# Fitting a minibinder to an L7Ae-family protein

How can a small protein cover exposed hydrophobic side chains while accommodating the charges beside them? That is the problem posed by this largely helical site on a ribosomal protein L7Ae/L30e/S12e/Gadd45 domain-containing protein from Delphacidae.

Target sequence: MALVYCERSCDIPDRQRLEAETPDVENRRIGKEVAAVLNGAIKEKRAICGLLAAIRQLELDPFRIACCLLPQHPGADRASHIHTILLQAFCYEQNIAIIQVDSQEKLKHYTSETDCSCVLILQPWSKEKDTLAEKQLLKRIRDFSTLHSIQPIFKLPAT

Starting minibinder, 64 residues: SSEFIADLLRILAESGGSEDAVDYVEDRIEAAVQRRQQARDDDDDDEDEEAFDEALEKLYERLQ

Predicted structure:
């Protein structure tokens, strides 16, 4: 899948009726959903952490990847920066959804890994598994990006 | 196309992000962009090449 893209509309989506919210409030709610999806994937052993492990999975079978979580890297060195943009370009070419999140430290908390410079979430192991939360999340991110004409960075719940 | 970006990722990963590897990767990206710009008048109706071109443009934009 391509990166989420915004398309302008005069008809405000259903989500606005749920809350008198600013984009910041909706961003944090989506961040909660990202954390929930990630926690579910961790329980099912579908989360792959770290750039090196992610590259290996992308080479093995990119079609198994449901989405890629990319945390912000403030103060990233030159090598980390170019790793990140190459990974983004590869995901774009392979139609893998990228979800930008605010903090690698929060990802490390959820995964108990020392390196979460990126996190891949794989497709469920069984076709019969309910992936409704994951599909709804990706739709909400697309709708959010469309409404606000941005590539958002979602704030994960505090740890 | 997909092999191009994947090869650069592998080179960076294997080098541990050395300055020489980063320089090499940046040079490869710039050269690829220049080749694509020089070839723009070709008939380009291949969807794989179009997706690669878009990915490459986004990558170069982010490098600047």

All structures and binding effects described here come from computational prediction, not from experiments. Each candidate carries mutations in the binder and is compared with the reference, the best design so far.

## Phenylalanine in place of Leu8

Problem: What does an aromatic ring do at this position?

Solution: The candidate ranks far worse. Leu8 rests against target Leu86, whereas the mutant has no reliably predicted placement. The ring may be too bulky.

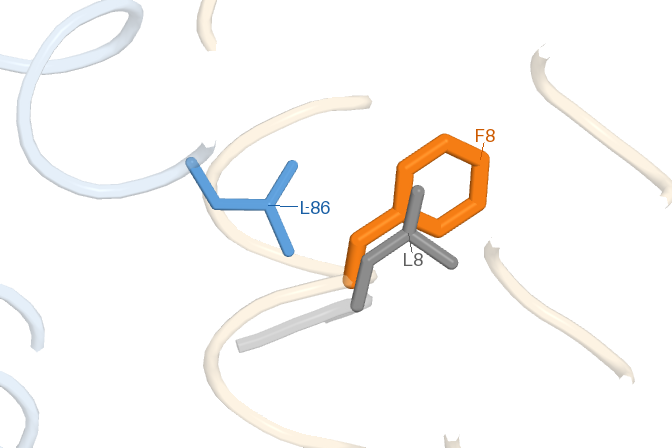
Phenylalanine in place of Leu8 near target Leu86, with the old side chain gray, the new one orange and target residues blue. Dashes in these pictures mark polar contacts in a single prediction; the description keeps to bonds found in a majority of the models.

## Alanine in place of Leu8, isoleucine in place of Leu9

Problem: What happens when one leucine shrinks and its neighbor changes shape?

Solution: The predicted loss is large. Leu9 normally nestles among target Ile55, Leu86, Leu87 and Phe90, but this candidate cannot be positioned with confidence. Either mutation could spoil the hydrophobic fit.

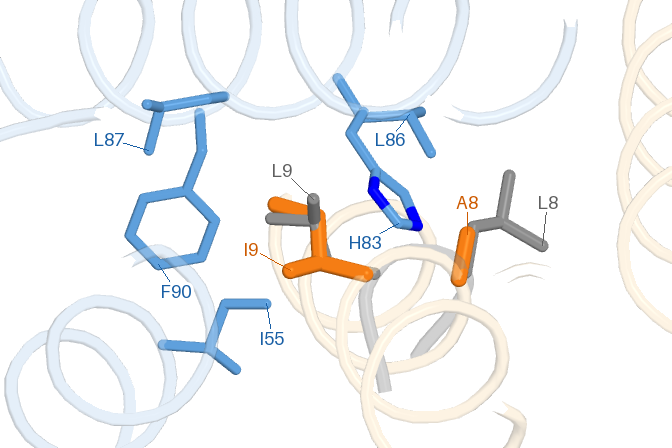
Alanine in place of Leu8 and isoleucine in place of Leu9, near target Ile55, Leu86, Leu87 and Phe90.

## Aspartate in place of Gly17, valine in place of Ile29

Problem: How does a charged loop residue combine with a shorter helix side chain?

Solution: The pair is expected to hurt. Asp17 meets target Ala79 and hydrogen-bonds to target His83, but binder residues 22 and 29 lose touch with target Ile82, and Leu63 leaves target Ile85. New hydrogen bonds may not repay the lost packing.

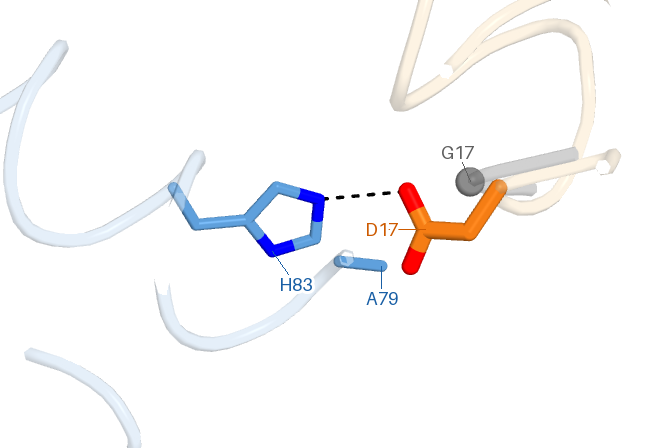
Aspartate in place of Gly17, beside target Ala79 and His83.

## Asparagine in place of Arg62

Problem: How does a short, neutral amide compare with a long, charged side chain?

Solution: The candidate is predicted to bind more tightly and becomes the reference. Position 62 stays against target Ile85 and trades a hydrogen bond to target Gln88 for a backbone hydrogen bond with target His81. Binder Ala13 also gains contact with target Leu52, suggesting that the binder seats itself a little differently.

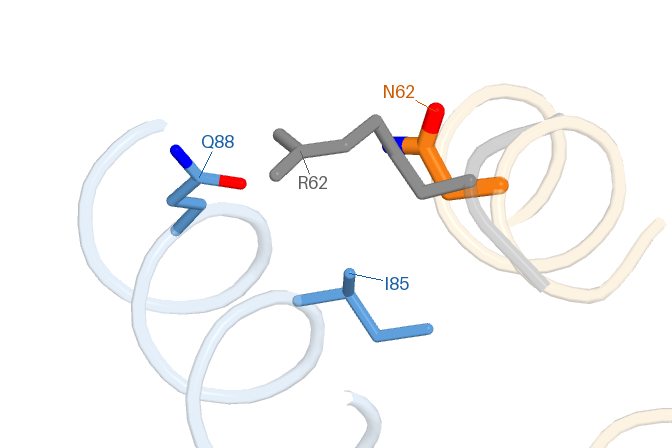
Asparagine in place of Arg62, with target Ile85 and Gln88.

## Tyrosine in place of Ile29

Problem: Does a large aromatic side chain suit the second helix?

Solution: By the model, this candidate is far less likely to bind. Ile29 only grazes target Ile82 and Leu86, yet tyrosine leaves no convincing complex. Perhaps isoleucine supports the binder's own fold.

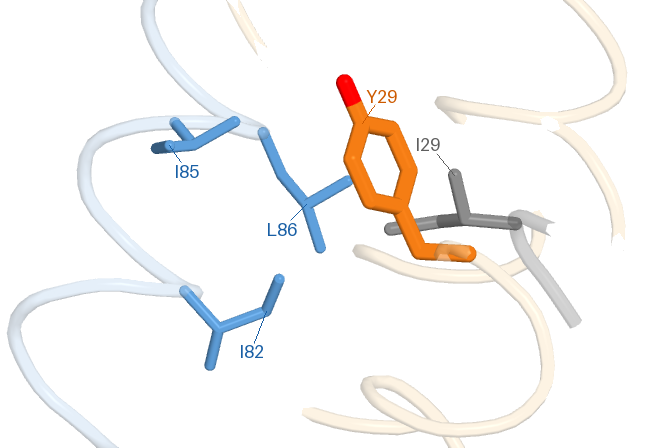
Tyrosine in place of Ile29, near target Ile82, Ile85 and Leu86.

## Valine in place of Leu63

Problem: What follows from shortening a side chain near the binder's end?

Solution: Binding is predicted to be much weaker. Leu63 lies against target Ile82 and Ile85, while valine merely brushes target His81. Binder Ala6, Leu9 and Val25 lose contacts too. Valine seems too short to hold this end in place.

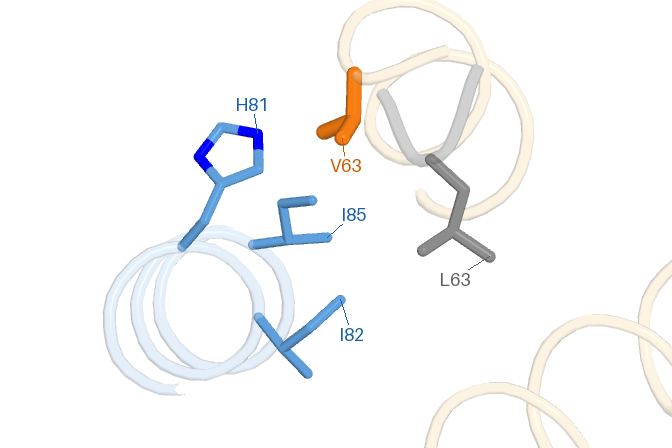
Valine in place of Leu63, with target His81, Ile82 and Ile85.

## Arginine in place of Ser2, isoleucine in place of Lys58

Problem: What if the first helix gains a positive charge and the third loses one?

Solution: The ranking is about the same, so the reference stays. Arg2 lacks serine's backbone hydrogen bond with target Glu93 and only skims the surface. Ile58 leans on target Tyr92 as lysine does, which may help explain the tie.

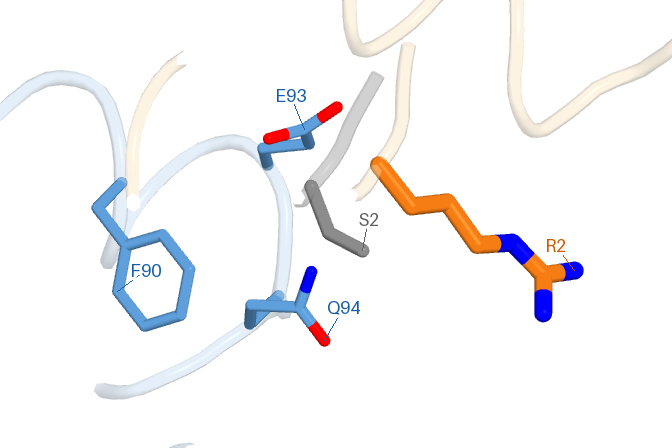
Arginine in place of Ser2, near target Phe90, Glu93 and Gln94.

## Isoleucine in place of both Ala55 and Leu59

Problem: How does the third helix respond to these beta-branched side chains?

Solution: This is a predicted gain, and both mutations join Asn62 in the reference. Binder Ala55 touches target Ala89, whereas the larger isoleucine reaches target Tyr92 and Glu93, which binder Lys58 and Phe52 respectively stop packing against. Ile59 keeps leucine's contacts with target Ile85, Leu86 and Ala89. The added reach is a plausible cause, but neither mutation is tested alone.

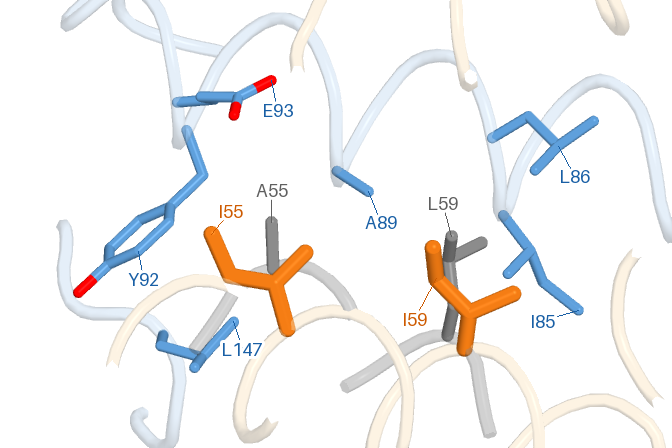
Isoleucine in place of both Ala55 and Leu59, with target Ile85, Leu86, Ala89, Tyr92 and Glu93.

## Serine in place of Lys58, isoleucine in place of Leu63

Problem: What comes of pairing a small polar residue with an isomer of leucine?

Solution: Predicted binding is essentially unchanged, and neither mutation is kept. Ser58 gives up only glancing contacts with target Leu147 and His148. Unlike valine, Ile63 still covers target Ile82 and Ile85, so size may matter more than branching here.

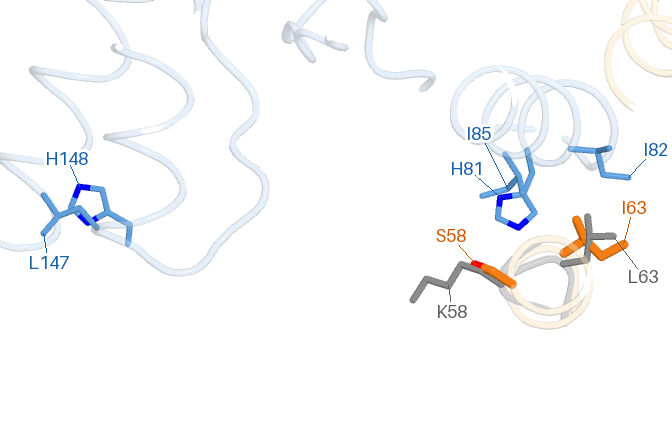
Serine in place of Lys58 and isoleucine in place of Leu63, with target Ile82, Ile85, Leu147 and His148.

## Glutamate in place of Asp20

Problem: Does lengthening this acidic side chain matter?

Solution: The candidate ranks about level with the reference, which stands. Neither residue makes lasting contact with the target, and the charge is conserved.

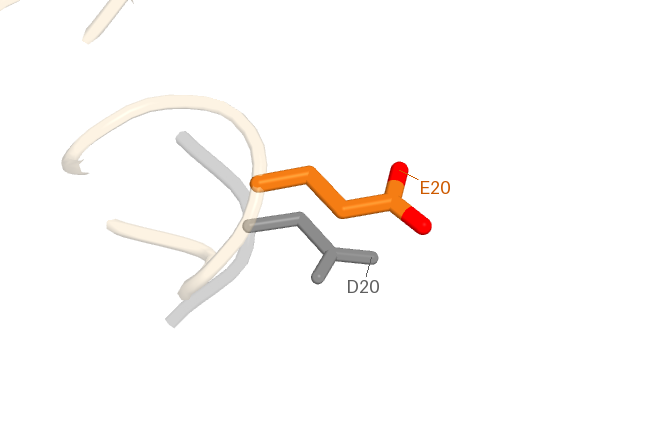
Glutamate in place of Asp20, with no target residue close enough to draw.

## Threonine in place of Ile29

Problem: Can a smaller, polar residue with similar branching serve here?

Solution: It is expected to hurt greatly. The light contacts with target Ile82 and Leu86 give way to an uncertain placement of the binder. Alongside the tyrosine and valine candidates, this suggests that both isoleucine's size and its hydrophobicity matter.

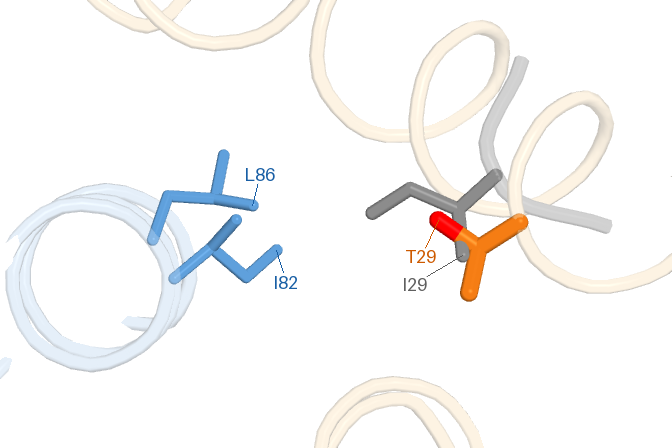
Threonine in place of Ile29, near target Ile82 and Leu86.

## Lysine in place of Leu9

Problem: How does a flexible, positively charged side chain fare here?

Solution: It ranks far worse, and no dependable complex emerges. In the reference, Leu9 sits among target Ile55, Leu86 and Leu87, where a charged amine would probably shed water without finding a compensating partner.

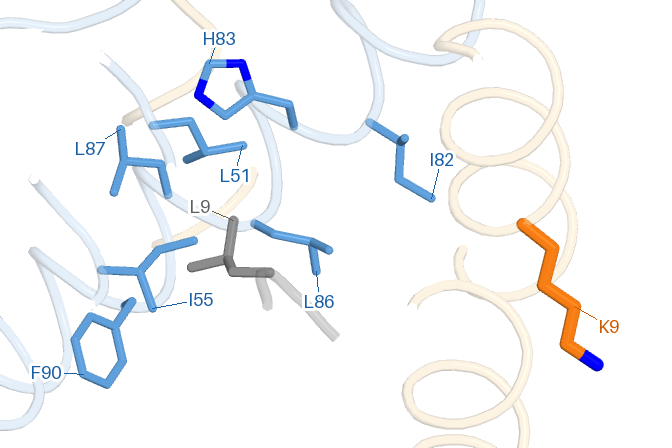
Lysine in place of Leu9, overlaid on the earlier design's pose, with target Ile55, Leu86, Leu87 and Phe90.

## Lysine in place of Ser1, histidine in place of Phe52

Problem: What do an extra terminal charge and a more polar ring bring?

Solution: The candidate is predicted to bind more weakly. Position 1 still grazes target Glu93, while position 52 loses its faint contact with that residue. These small differences do not explain the result.

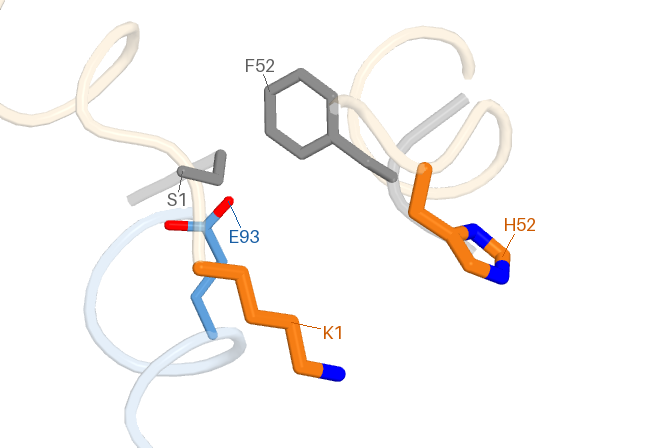
Lysine in place of Ser1 and histidine in place of Phe52, with target Glu93.

## Methionine in place of Ala6

Problem: What does a longer hydrophobic side chain do in the first helix?

Solution: There is no clear predicted change, so alanine stays. Methionine keeps the contact with target Phe90 and extends to target Leu58 and Glu59. The cost of ordering a flexible chain may offset the extra packing.

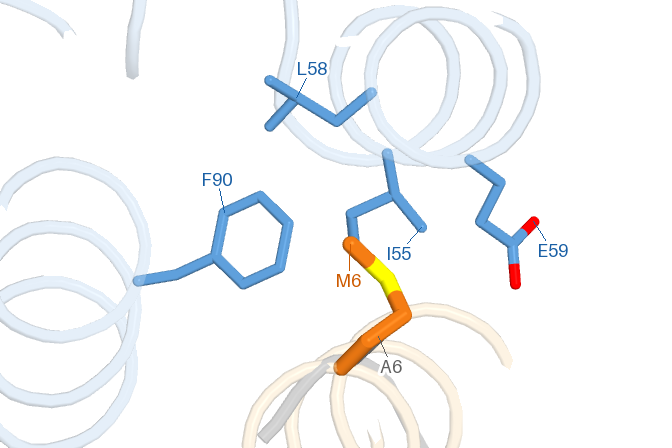
Methionine in place of Ala6, with target Ile55, Leu58, Glu59 and Phe90.

## Glutamine in place of both Ser1 and Leu8

Problem: Do neutral amides suit these positions?

Solution: The model finds this candidate less likely to bind. Before and after, position 1 lightly touches target Glu93, and position 8 target Leu86, so these contacts offer no explanation. Every candidate altering Leu8 fares worse, hinting at a structural role, although Gln1 may contribute here.

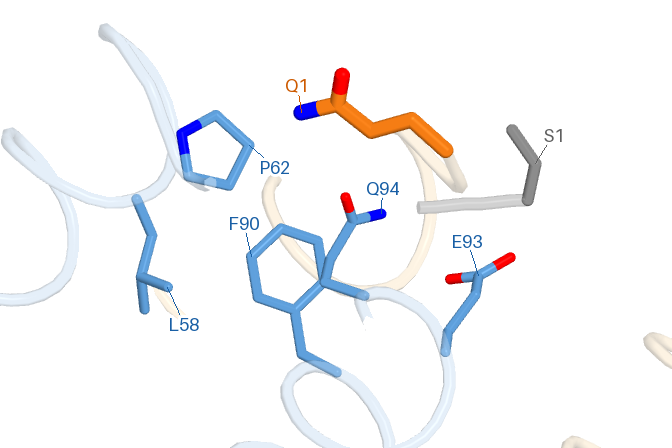
Glutamine in place of Ser1, with the old binder overlaid on the new pose, near target Phe90, Glu93 and Gln94.

## Lysine in place of Glu54, proline in place of Leu63

Problem: What results from a charge reversal together with a proline near the terminus?

Solution: A large predicted loss follows, with no trustworthy binding arrangement. Glu54 only skirts target His148, whereas Leu63 covers target Ile82 and Ile85. Proline could remove that packing and distort the helix end, but the charge reversal may share the blame.

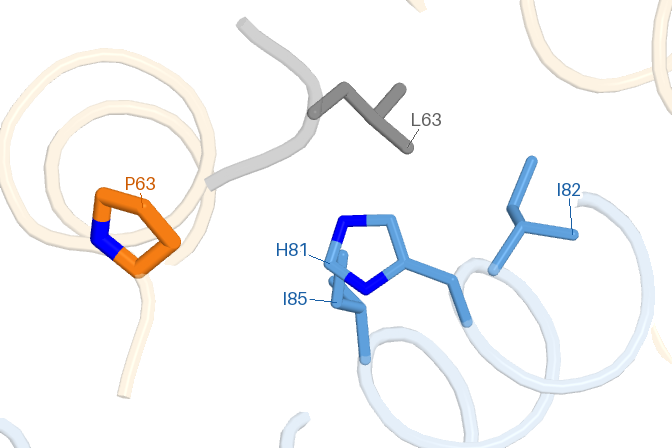
Proline in place of Leu63, overlaid on the earlier design's pose, with target His81, Ile82 and Ile85.

## The resulting design

The best design has isoleucine in place of both Ala55 and Leu59, and asparagine in place of Arg62. It ranks far better than the start, and its interface is predicted with confidence.

Final sequence: SSEFIADLLRILAESGGSEDAVDYVEDRIEAAVQRRQQARDDDDDDEDEEAFDEILEKIYENLQ

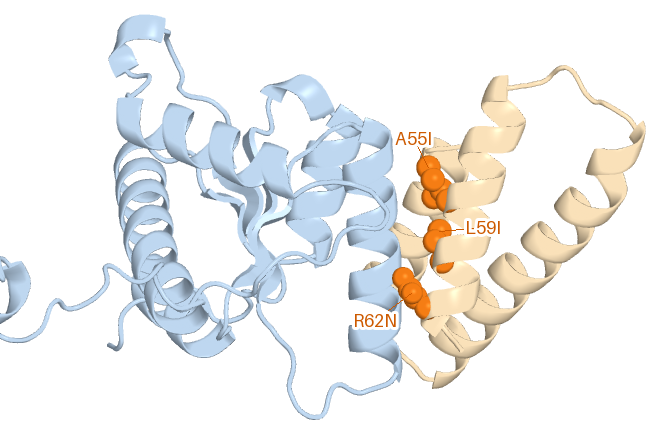
The final complex, with the target pale blue, the binder pale orange and side chains that differ from the start as orange spheres.

## What this target wants

The predictions favor well-fitted aliphatic side chains along the target's Ile82, Ile85, Leu86, Ala89 and Phe90. Binder Ile5, Leu9, Leu12, Val25, Ile59 and Leu63 supply them, and binder Ile55 extends the cover to target Tyr92 and Glu93. Position 63 appears to need a hydrophobic residue of leucine's size.

Around this patch, the favored design pairs binder Arg10 with target Glu59, and binder Asp23 and Glu26 with target Arg78, although no candidate tests these salt bridges. At binder position 62, asparagine ranks above arginine.

The predictions also favor keeping binder Leu8 and Ile29, however lightly they touch the target. They argue against aromatic rings at either position, a polar residue at 29, a positive charge at 9 and a shorter side chain at 63.